Fitting a nanobody to a DUF3791 protein

How does a binder grip a helical surface where oily side chains lie among charged ones? Burying hydrocarbon is generally favorable, but taking water away from a charge has a cost. That is the problem posed by our target, a DUF3791 domain-containing protein from Clostridiaceae.

The target sequence, possibly one domain of the protein: MSREEKNKIDYMVVCVAEFADKFSVTYKDSYNYLKKYNALNFLIENYEIEHTLSIEDAIEDMILVSKNNGGYLI

The starting nanobody: EVQLAESGGGLVEPGGSLRLSCAASGRGVYIVDAGWGRQAPGKQRELVATITLRGSTEYVDSVKGRFTISRDNAKNTVYLQMNSLKPEDTAVYYCNAESLTGELEFVDSWGQGTQVTVSS

In silico complex, binder last:
Amino acid sequence: MSREEKNKIDYMVVCVAEFADKFSVTYKDSYNYLKKYNALNFLIENYEIEHTLSIEDAIEDMILVSKNNGGYLI
Amino acid sequence: EVQLAESGGGLVEPGGSLRLSCAASGRGVYIVDAGWGRQAPGKQRELVATITLRGSTEYVDSVKGRFTISRDNAKNTVYLQMNSLKPEDTAVYYCNAESLTGELEFVDSWGQGTQVTVSS
């Protein structure tokens, strides 16, 4: 596994965990929500930009993307 | 695909110690939350210790102060240090892990178990 692949996985782990903390849900619930409302795909597709932002900015991006795709957590 | 391999079980006398290990394997697998369950003969499986991604731990009362769960993320491995073992700790011990794979799929897995026997 390449270092870039590992870095992306590590980043995704952190983002899902931080989103879980923000909304006081389990990691599993956070993962399922973000996957259902396409926020995980957004992070994968925009990794090069998103991983340079603060974690708070990345979380806000995930909230907005999820909401635009039918999500309800604000 | 995630596979969990437990090791470290065995036969010990009361008051003895064992250290269980659970190694996760799979392409790009990352253990998120993990735990140890046990199942004694004729009983339902019970979760006895858990550890979160951030290292927070929880224990059932019957093992508090005697068991310590820990993790080594670089090795994708979770440990259970069991001290002051009692006959009532006799069970098959199963590793549980919620993992993220290299394909970014979330997987909840259990190992096949390792026998711990504390002889009276």

All structures and binding effects here come from computation rather than experiment. Numbering runs sequentially along each chain, without an antibody scheme. Each step changes the binder's recognition loops (CDRs) and is compared with the reference, the best design so far.

What happens with p.Gly28Ser in CDR1 and p.Leu100Asp in CDR3? The variant scores far below the reference. Gly28 only grazes the target, whereas Leu100 rests on target Val13 and Tyr31. Burying a carboxylate there is probably costly, although the variant has no reliable pose to confirm this.

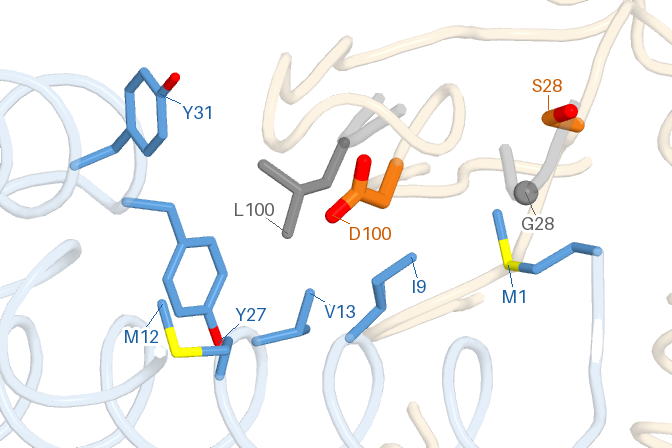
Binder changes p.Gly28Ser and p.Leu100Asp by target Ile9, Val13 and Tyr31, with old side chains gray, new ones orange and target residues blue. Each close-up shows one of several predicted models, with close polar atoms joined by dashes; the text follows the consensus of the predictions, so the two can differ.

What about two smaller hydrocarbons, p.Val32Ala in CDR1 and p.Leu100Val? The result is inferior by the score. Its placement is uncertain, but shorter side chains may fail to reach target Tyr27, which Val32 covers, or the patch under Leu100.

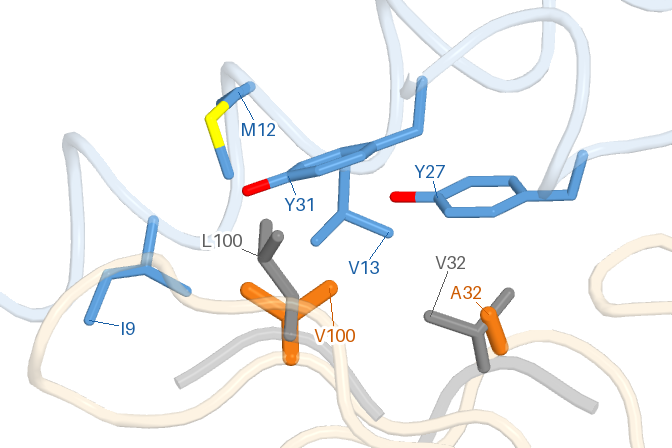
Changes p.Val32Ala and p.Leu100Val near target Val13, Tyr27 and Tyr31.

How do p.Arg27Lys in CDR1 and p.Leu104Thr in CDR3 fare? This design is expected to be a weaker binder. Arg27 forms a salt bridge with target Glu5, and Leu104 lies against target Ile9, Met12 and Ile44. Lysine keeps the charge while threonine offers less oily surface, a possible cost, though no dependable complex emerges.

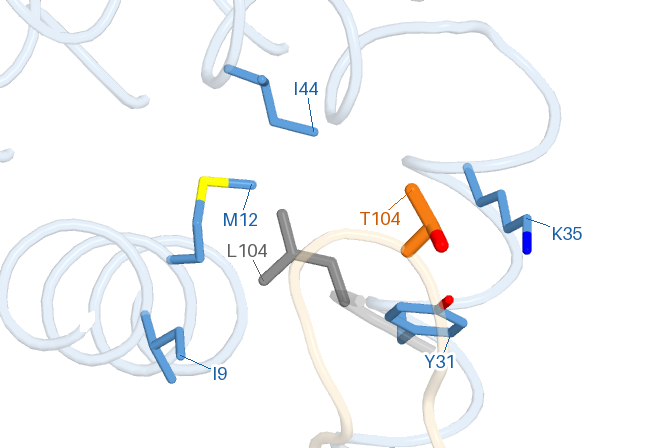
Change p.Leu104Thr, overlaid on the earlier pose, near target Ile9, Met12 and Ile44.

Suppose CDR3 takes p.Leu104Phe and p.Phe106Tyr? The pair scores above the reference and is carried forward. Phe104 keeps leucine's partners and adds target Lys8. Tyr106 still meets target Tyr27, Lys28 and Tyr31, and both positions retain backbone hydrogen bonds to Tyr31. Wider coverage may explain the gain, but neither change is tested alone.

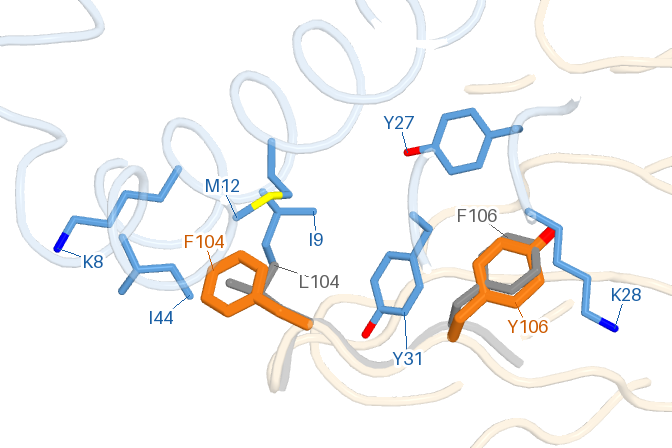
Changes p.Leu104Phe and p.Phe106Tyr near target Lys8, Tyr31 and Ile44.

What follows from p.Leu100Met with p.Tyr106Glu? The variant is far inferior by the score and cannot be placed with confidence. Both original residues lean on target Tyr31. Methionine remains oily, but glutamate replaces a broad ring with a charge, plausibly a poor exchange even near target Lys28.

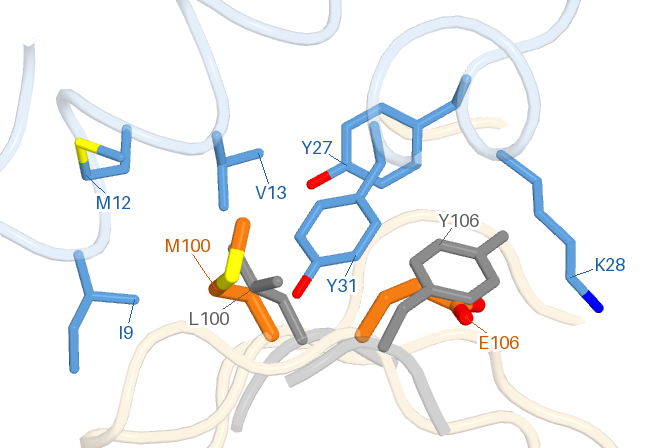
Changes p.Leu100Met and p.Tyr106Glu near target Val13, Lys28 and Tyr31.

And p.Leu100Ser with p.Phe104Leu? This scores far below the reference, with no trustworthy pose. Leucine at 104 was compatible with the starting complex, so suspicion falls on small, polar serine, which would offer target Tyr31 little cover.

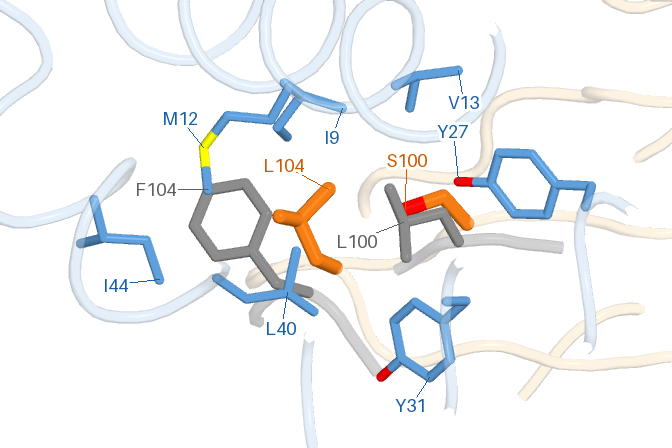
Changes p.Leu100Ser and p.Phe104Leu near target Met12, Tyr31 and Ile44.

What if p.Leu100Phe accompanies p.Phe104Leu instead? The design is inferior by the score. Phe100 reaches target Met12 and Val13 as well as Tyr31, but Leu104 gives up target Lys8, Ile9 and Met12. Binder Leu53 also leaves target Tyr27, and Tyr106 loses its backbone hydrogen bond. The local gain seems outweighed by losses elsewhere.

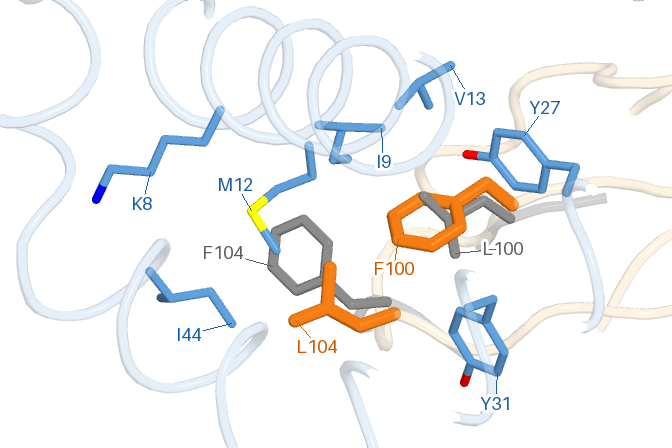
Changes p.Leu100Phe and p.Phe104Leu near target Met12, Val13 and Ile44.

How does CDR3 respond to p.Glu98Ile and p.Phe104Gln? We get a design expected to be a much weaker binder. Glu98 has no steady target partner, while Phe104 covers a largely hydrophobic patch. Glutamine's amide may suit that patch poorly, though the new arrangement is unresolved.

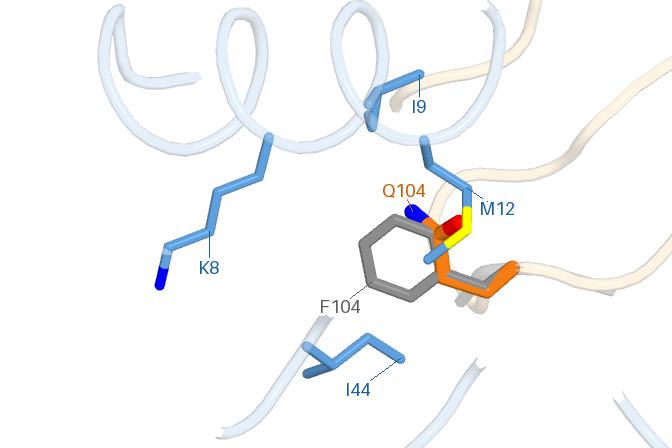
Change p.Phe104Gln, overlaid on the earlier pose, near target Ile9, Met12 and Ile44.

What of p.Leu53Val in CDR2 with p.Tyr106Glu? The pair scores far below the reference and yields no convincing complex. Leu53 spans target Val13 and Tyr27, a reach valine may lack, and glutamate again removes the ring beside target Tyr27 and Tyr31.

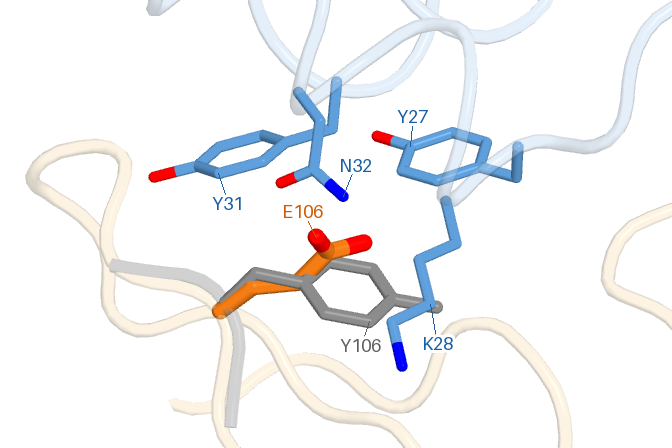
Change p.Tyr106Glu, overlaid on the earlier pose, near target Tyr27, Lys28 and Tyr31.

Where do p.Tyr30Ile in CDR1 and p.Phe104Leu take us? The variant is far inferior by the score. Tyr30 lies on target Val13, and branched isoleucine may not reproduce that flat contact. With two rings removed and the pose in doubt, the cause stays open.

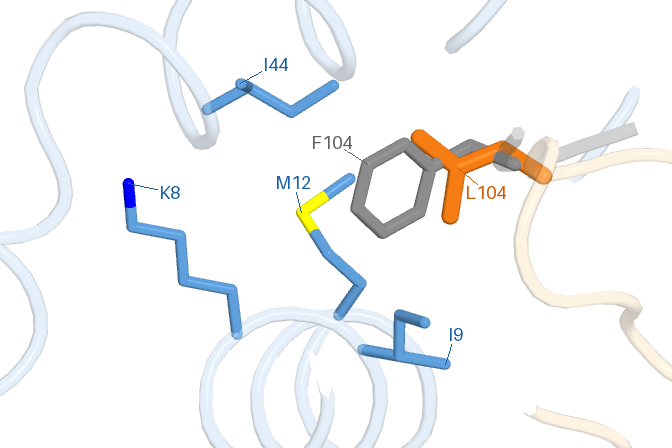
Change p.Phe104Leu near target Lys8, Ile9, Met12 and Ile44.

Suppose p.Arg54Tyr in CDR2 joins p.Phe104Gln? This is expected to be a much weaker binder, and its position is uncertain. Arg54 pairs with target Glu18 and Asp21, salt bridges that neutral tyrosine cannot make. Glutamine at 104 may add a second penalty.

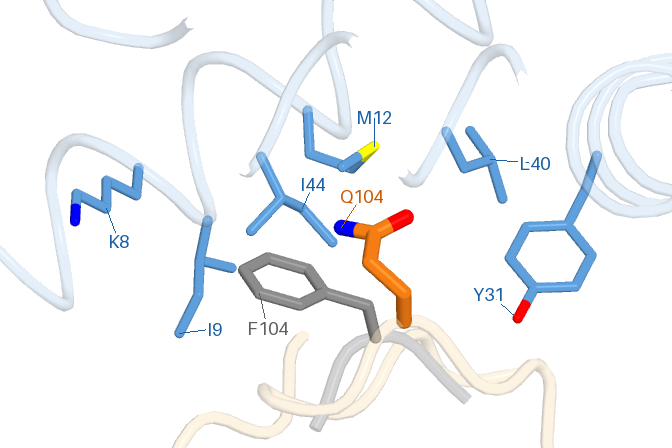
Change p.Phe104Gln, overlaid on the earlier pose, near target Met12, Leu40 and Ile44.

What if arginine changes places, through p.Val32Arg and p.Arg54Asn? The design scores far below the reference, without a credible pose. A bulky charge replaces the valine against target Tyr27, while target Glu18 and Asp21 lose their positive partner. Where a charge sits seems to matter, since net charge is unchanged.

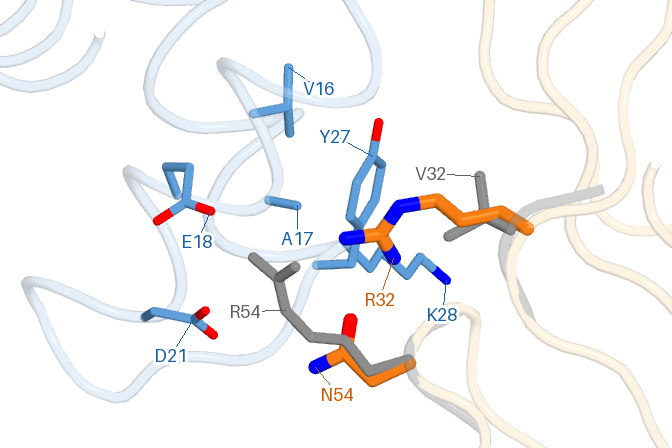
Changes p.Val32Arg and p.Arg54Asn, overlaid on the earlier pose, near target Glu18, Asp21 and Tyr27.

How about exchanging rings, with p.Tyr30Phe and p.Tyr106Trp? The design is superior by the score and becomes the reference. Phe30 stays on target Val13 without a hydroxyl. Trp106 keeps target Tyr27, Lys28 and Tyr31, though its backbone hydrogen bond drops out, and binder Asp33 now meets target Tyr27. The larger indole may bury more surface, but the credit belongs to the pair.

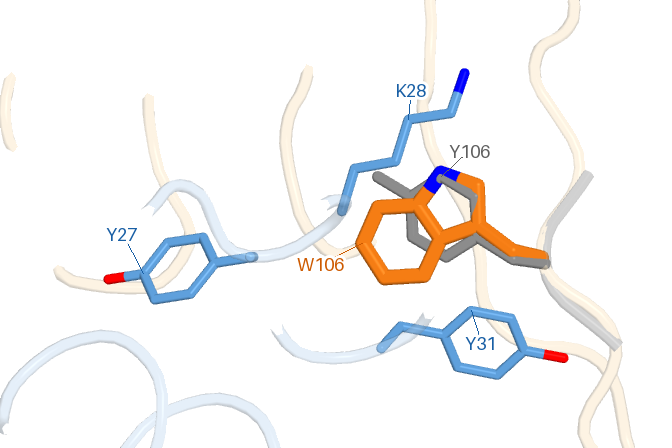
Change p.Tyr106Trp near target Tyr27, Lys28 and Tyr31.

What comes of p.Arg27Met and p.Val32Leu? The variant scores far below the reference. Met27 merely brushes target Met1, and the salt bridge to target Glu5 is gone. Leu32 still contacts target Tyr27, so the lost charge pair is the likelier explanation.

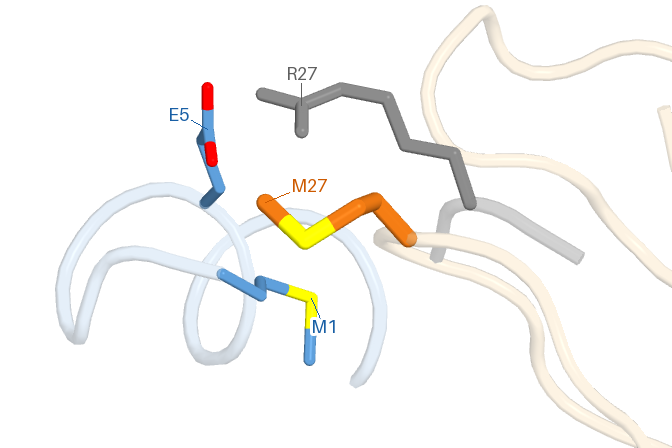
Change p.Arg27Met near target Met1 and Glu5.

And another exchange of rings, p.Phe30Tyr with p.Trp106Phe? This is inferior by the score. Both positions keep their packing partners, and Phe106 has the backbone hydrogen bond to target Tyr31, while binder Asp33 leaves target Tyr27. These contacts do not clearly explain the decline.

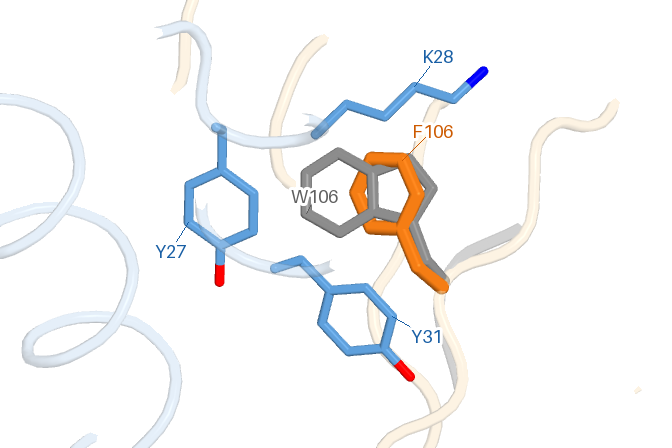
Change p.Trp106Phe near target Tyr27, Lys28 and Tyr31.

What do p.Gly102Ile and p.Phe104Leu do in CDR3? The design is expected to be a stronger binder and becomes the reference. Where glycine hardly reached target Ile9, Ile102 covers target Lys8, Ile9 and Ile44. Leu104 now lies against target Leu40, Asn41 and Ile44, with backbone hydrogen bonds to target Tyr31 and Lys35.

Binder Phe30 also gains target Asp10, and Leu100 gains target Ile9 and Met12, although the Asp33 contact and binder Glu105's salt bridge to target Lys35 disappear. Ile102 seems to take over much of phenylalanine's patch, which may be why Leu104, present in several losing pairs, suits this setting.

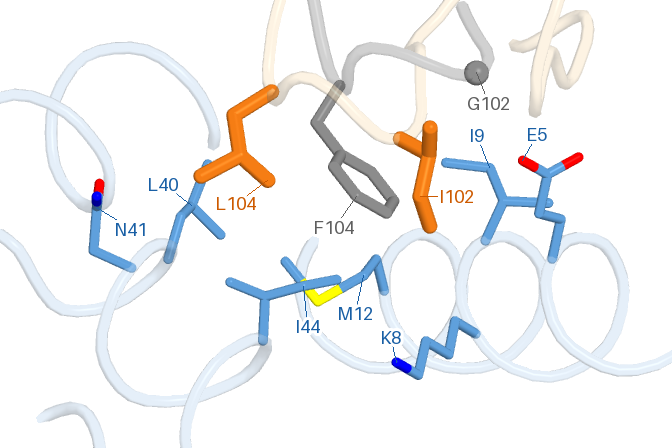
Changes p.Gly102Ile and p.Phe104Leu near target Lys8, Ile9, Leu40 and Ile44.

How do p.Gly28Ile and p.Leu100Ala compare? They score far below the reference. Ile28 finds no steady partner, and Ala100 only skims the surface where leucine engaged target Ile9, Met12, Val13 and Tyr31. Binder Leu53 and Ile102 lose contacts too, despite gains at Val29 and Asp33. Alanine probably leaves a central hollow.

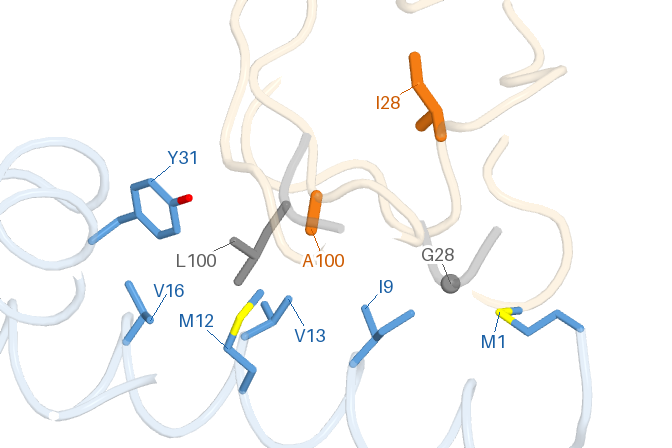
Changes p.Gly28Ile and p.Leu100Ala near target Ile9, Met12, Val13 and Tyr31.

What if CDR1 sheds two charges, through p.Arg27Tyr and p.Asp33Val? The result is far inferior by the score. Val33 settles on target Tyr27, and other contacts appear, but the salt bridge to target Glu5 vanishes and binder Leu53 and Ile102 lose some packing. The additions apparently cannot compensate.

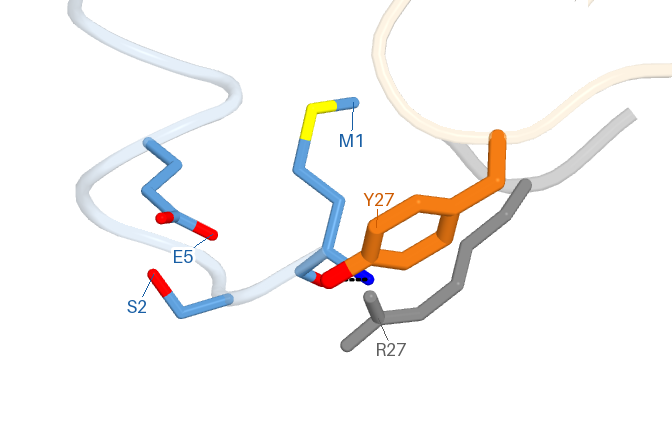
Change p.Arg27Tyr, with the old binder overlaid on the new pose, near target Met1, Ser2 and Glu5.

What about p.Glu105Val with p.Trp106Phe? This is expected to be a much weaker binder. Position 105 hardly meets target Tyr31 either way, and Phe106 keeps tryptophan's partners, including the backbone hydrogen bond present in this reference. A smaller ring or lost charge could matter, but the contacts do not explain so large a drop.

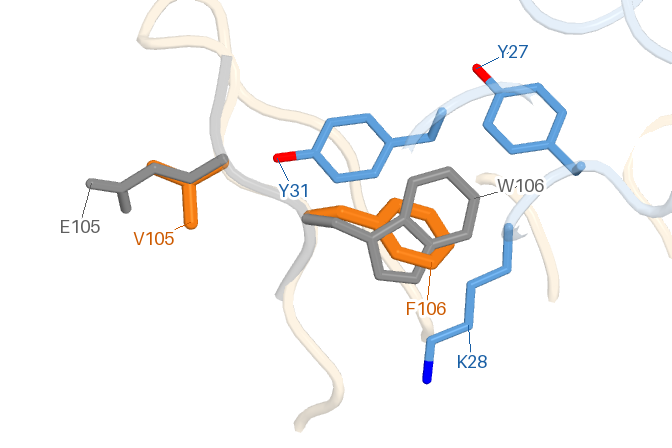
Changes p.Glu105Val and p.Trp106Phe near target Tyr27, Lys28 and Tyr31.

The best design overall differs from the start by p.Tyr30Phe, p.Gly102Ile and p.Phe106Trp, with position 104 back at leucine. It scores far above the starting nanobody, and its interface is predicted with confidence.

Its sequence: EVQLAESGGGLVEPGGSLRLSCAASGRGVFIVDAGWGRQAPGKQRELVATITLRGSTEYVDSVKGRFTISRDNAKNTVYLQMNSLKPEDTAVYYCNAESLTIELEWVDSWGQGTQVTVSS

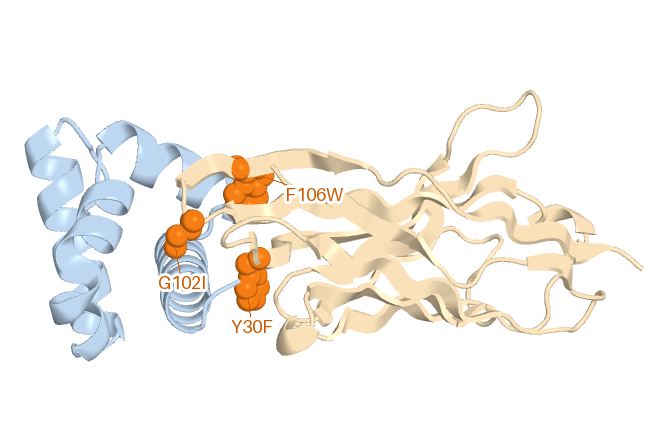
The final complex, with the target pale blue, the binder pale orange and side chains that differ from the start as orange spheres.

So what does this target want? The predictions favor a hydrophobic CDR3: leucine at 100 over target Ile9, Met12, Val13 and Tyr31, isoleucine at 102 together with leucine at 104 around target Ile44, and a large aromatic at 106 against target Tyr27, Lys28 and Tyr31. Binder Phe30, Val32 and Leu53 extend this cover across target Val13 and Tyr27. Arginines serve the acidic edges, with binder Arg27 facing target Glu5 and Arg54 facing target Glu18 and Asp21.

Because changes come in pairs, each preference remains an inference. Still, the predictions argue against shrinking binder Leu100, placing acids or nonaromatic polar side chains at 100, 104 or 106, and giving up either arginine's salt bridges.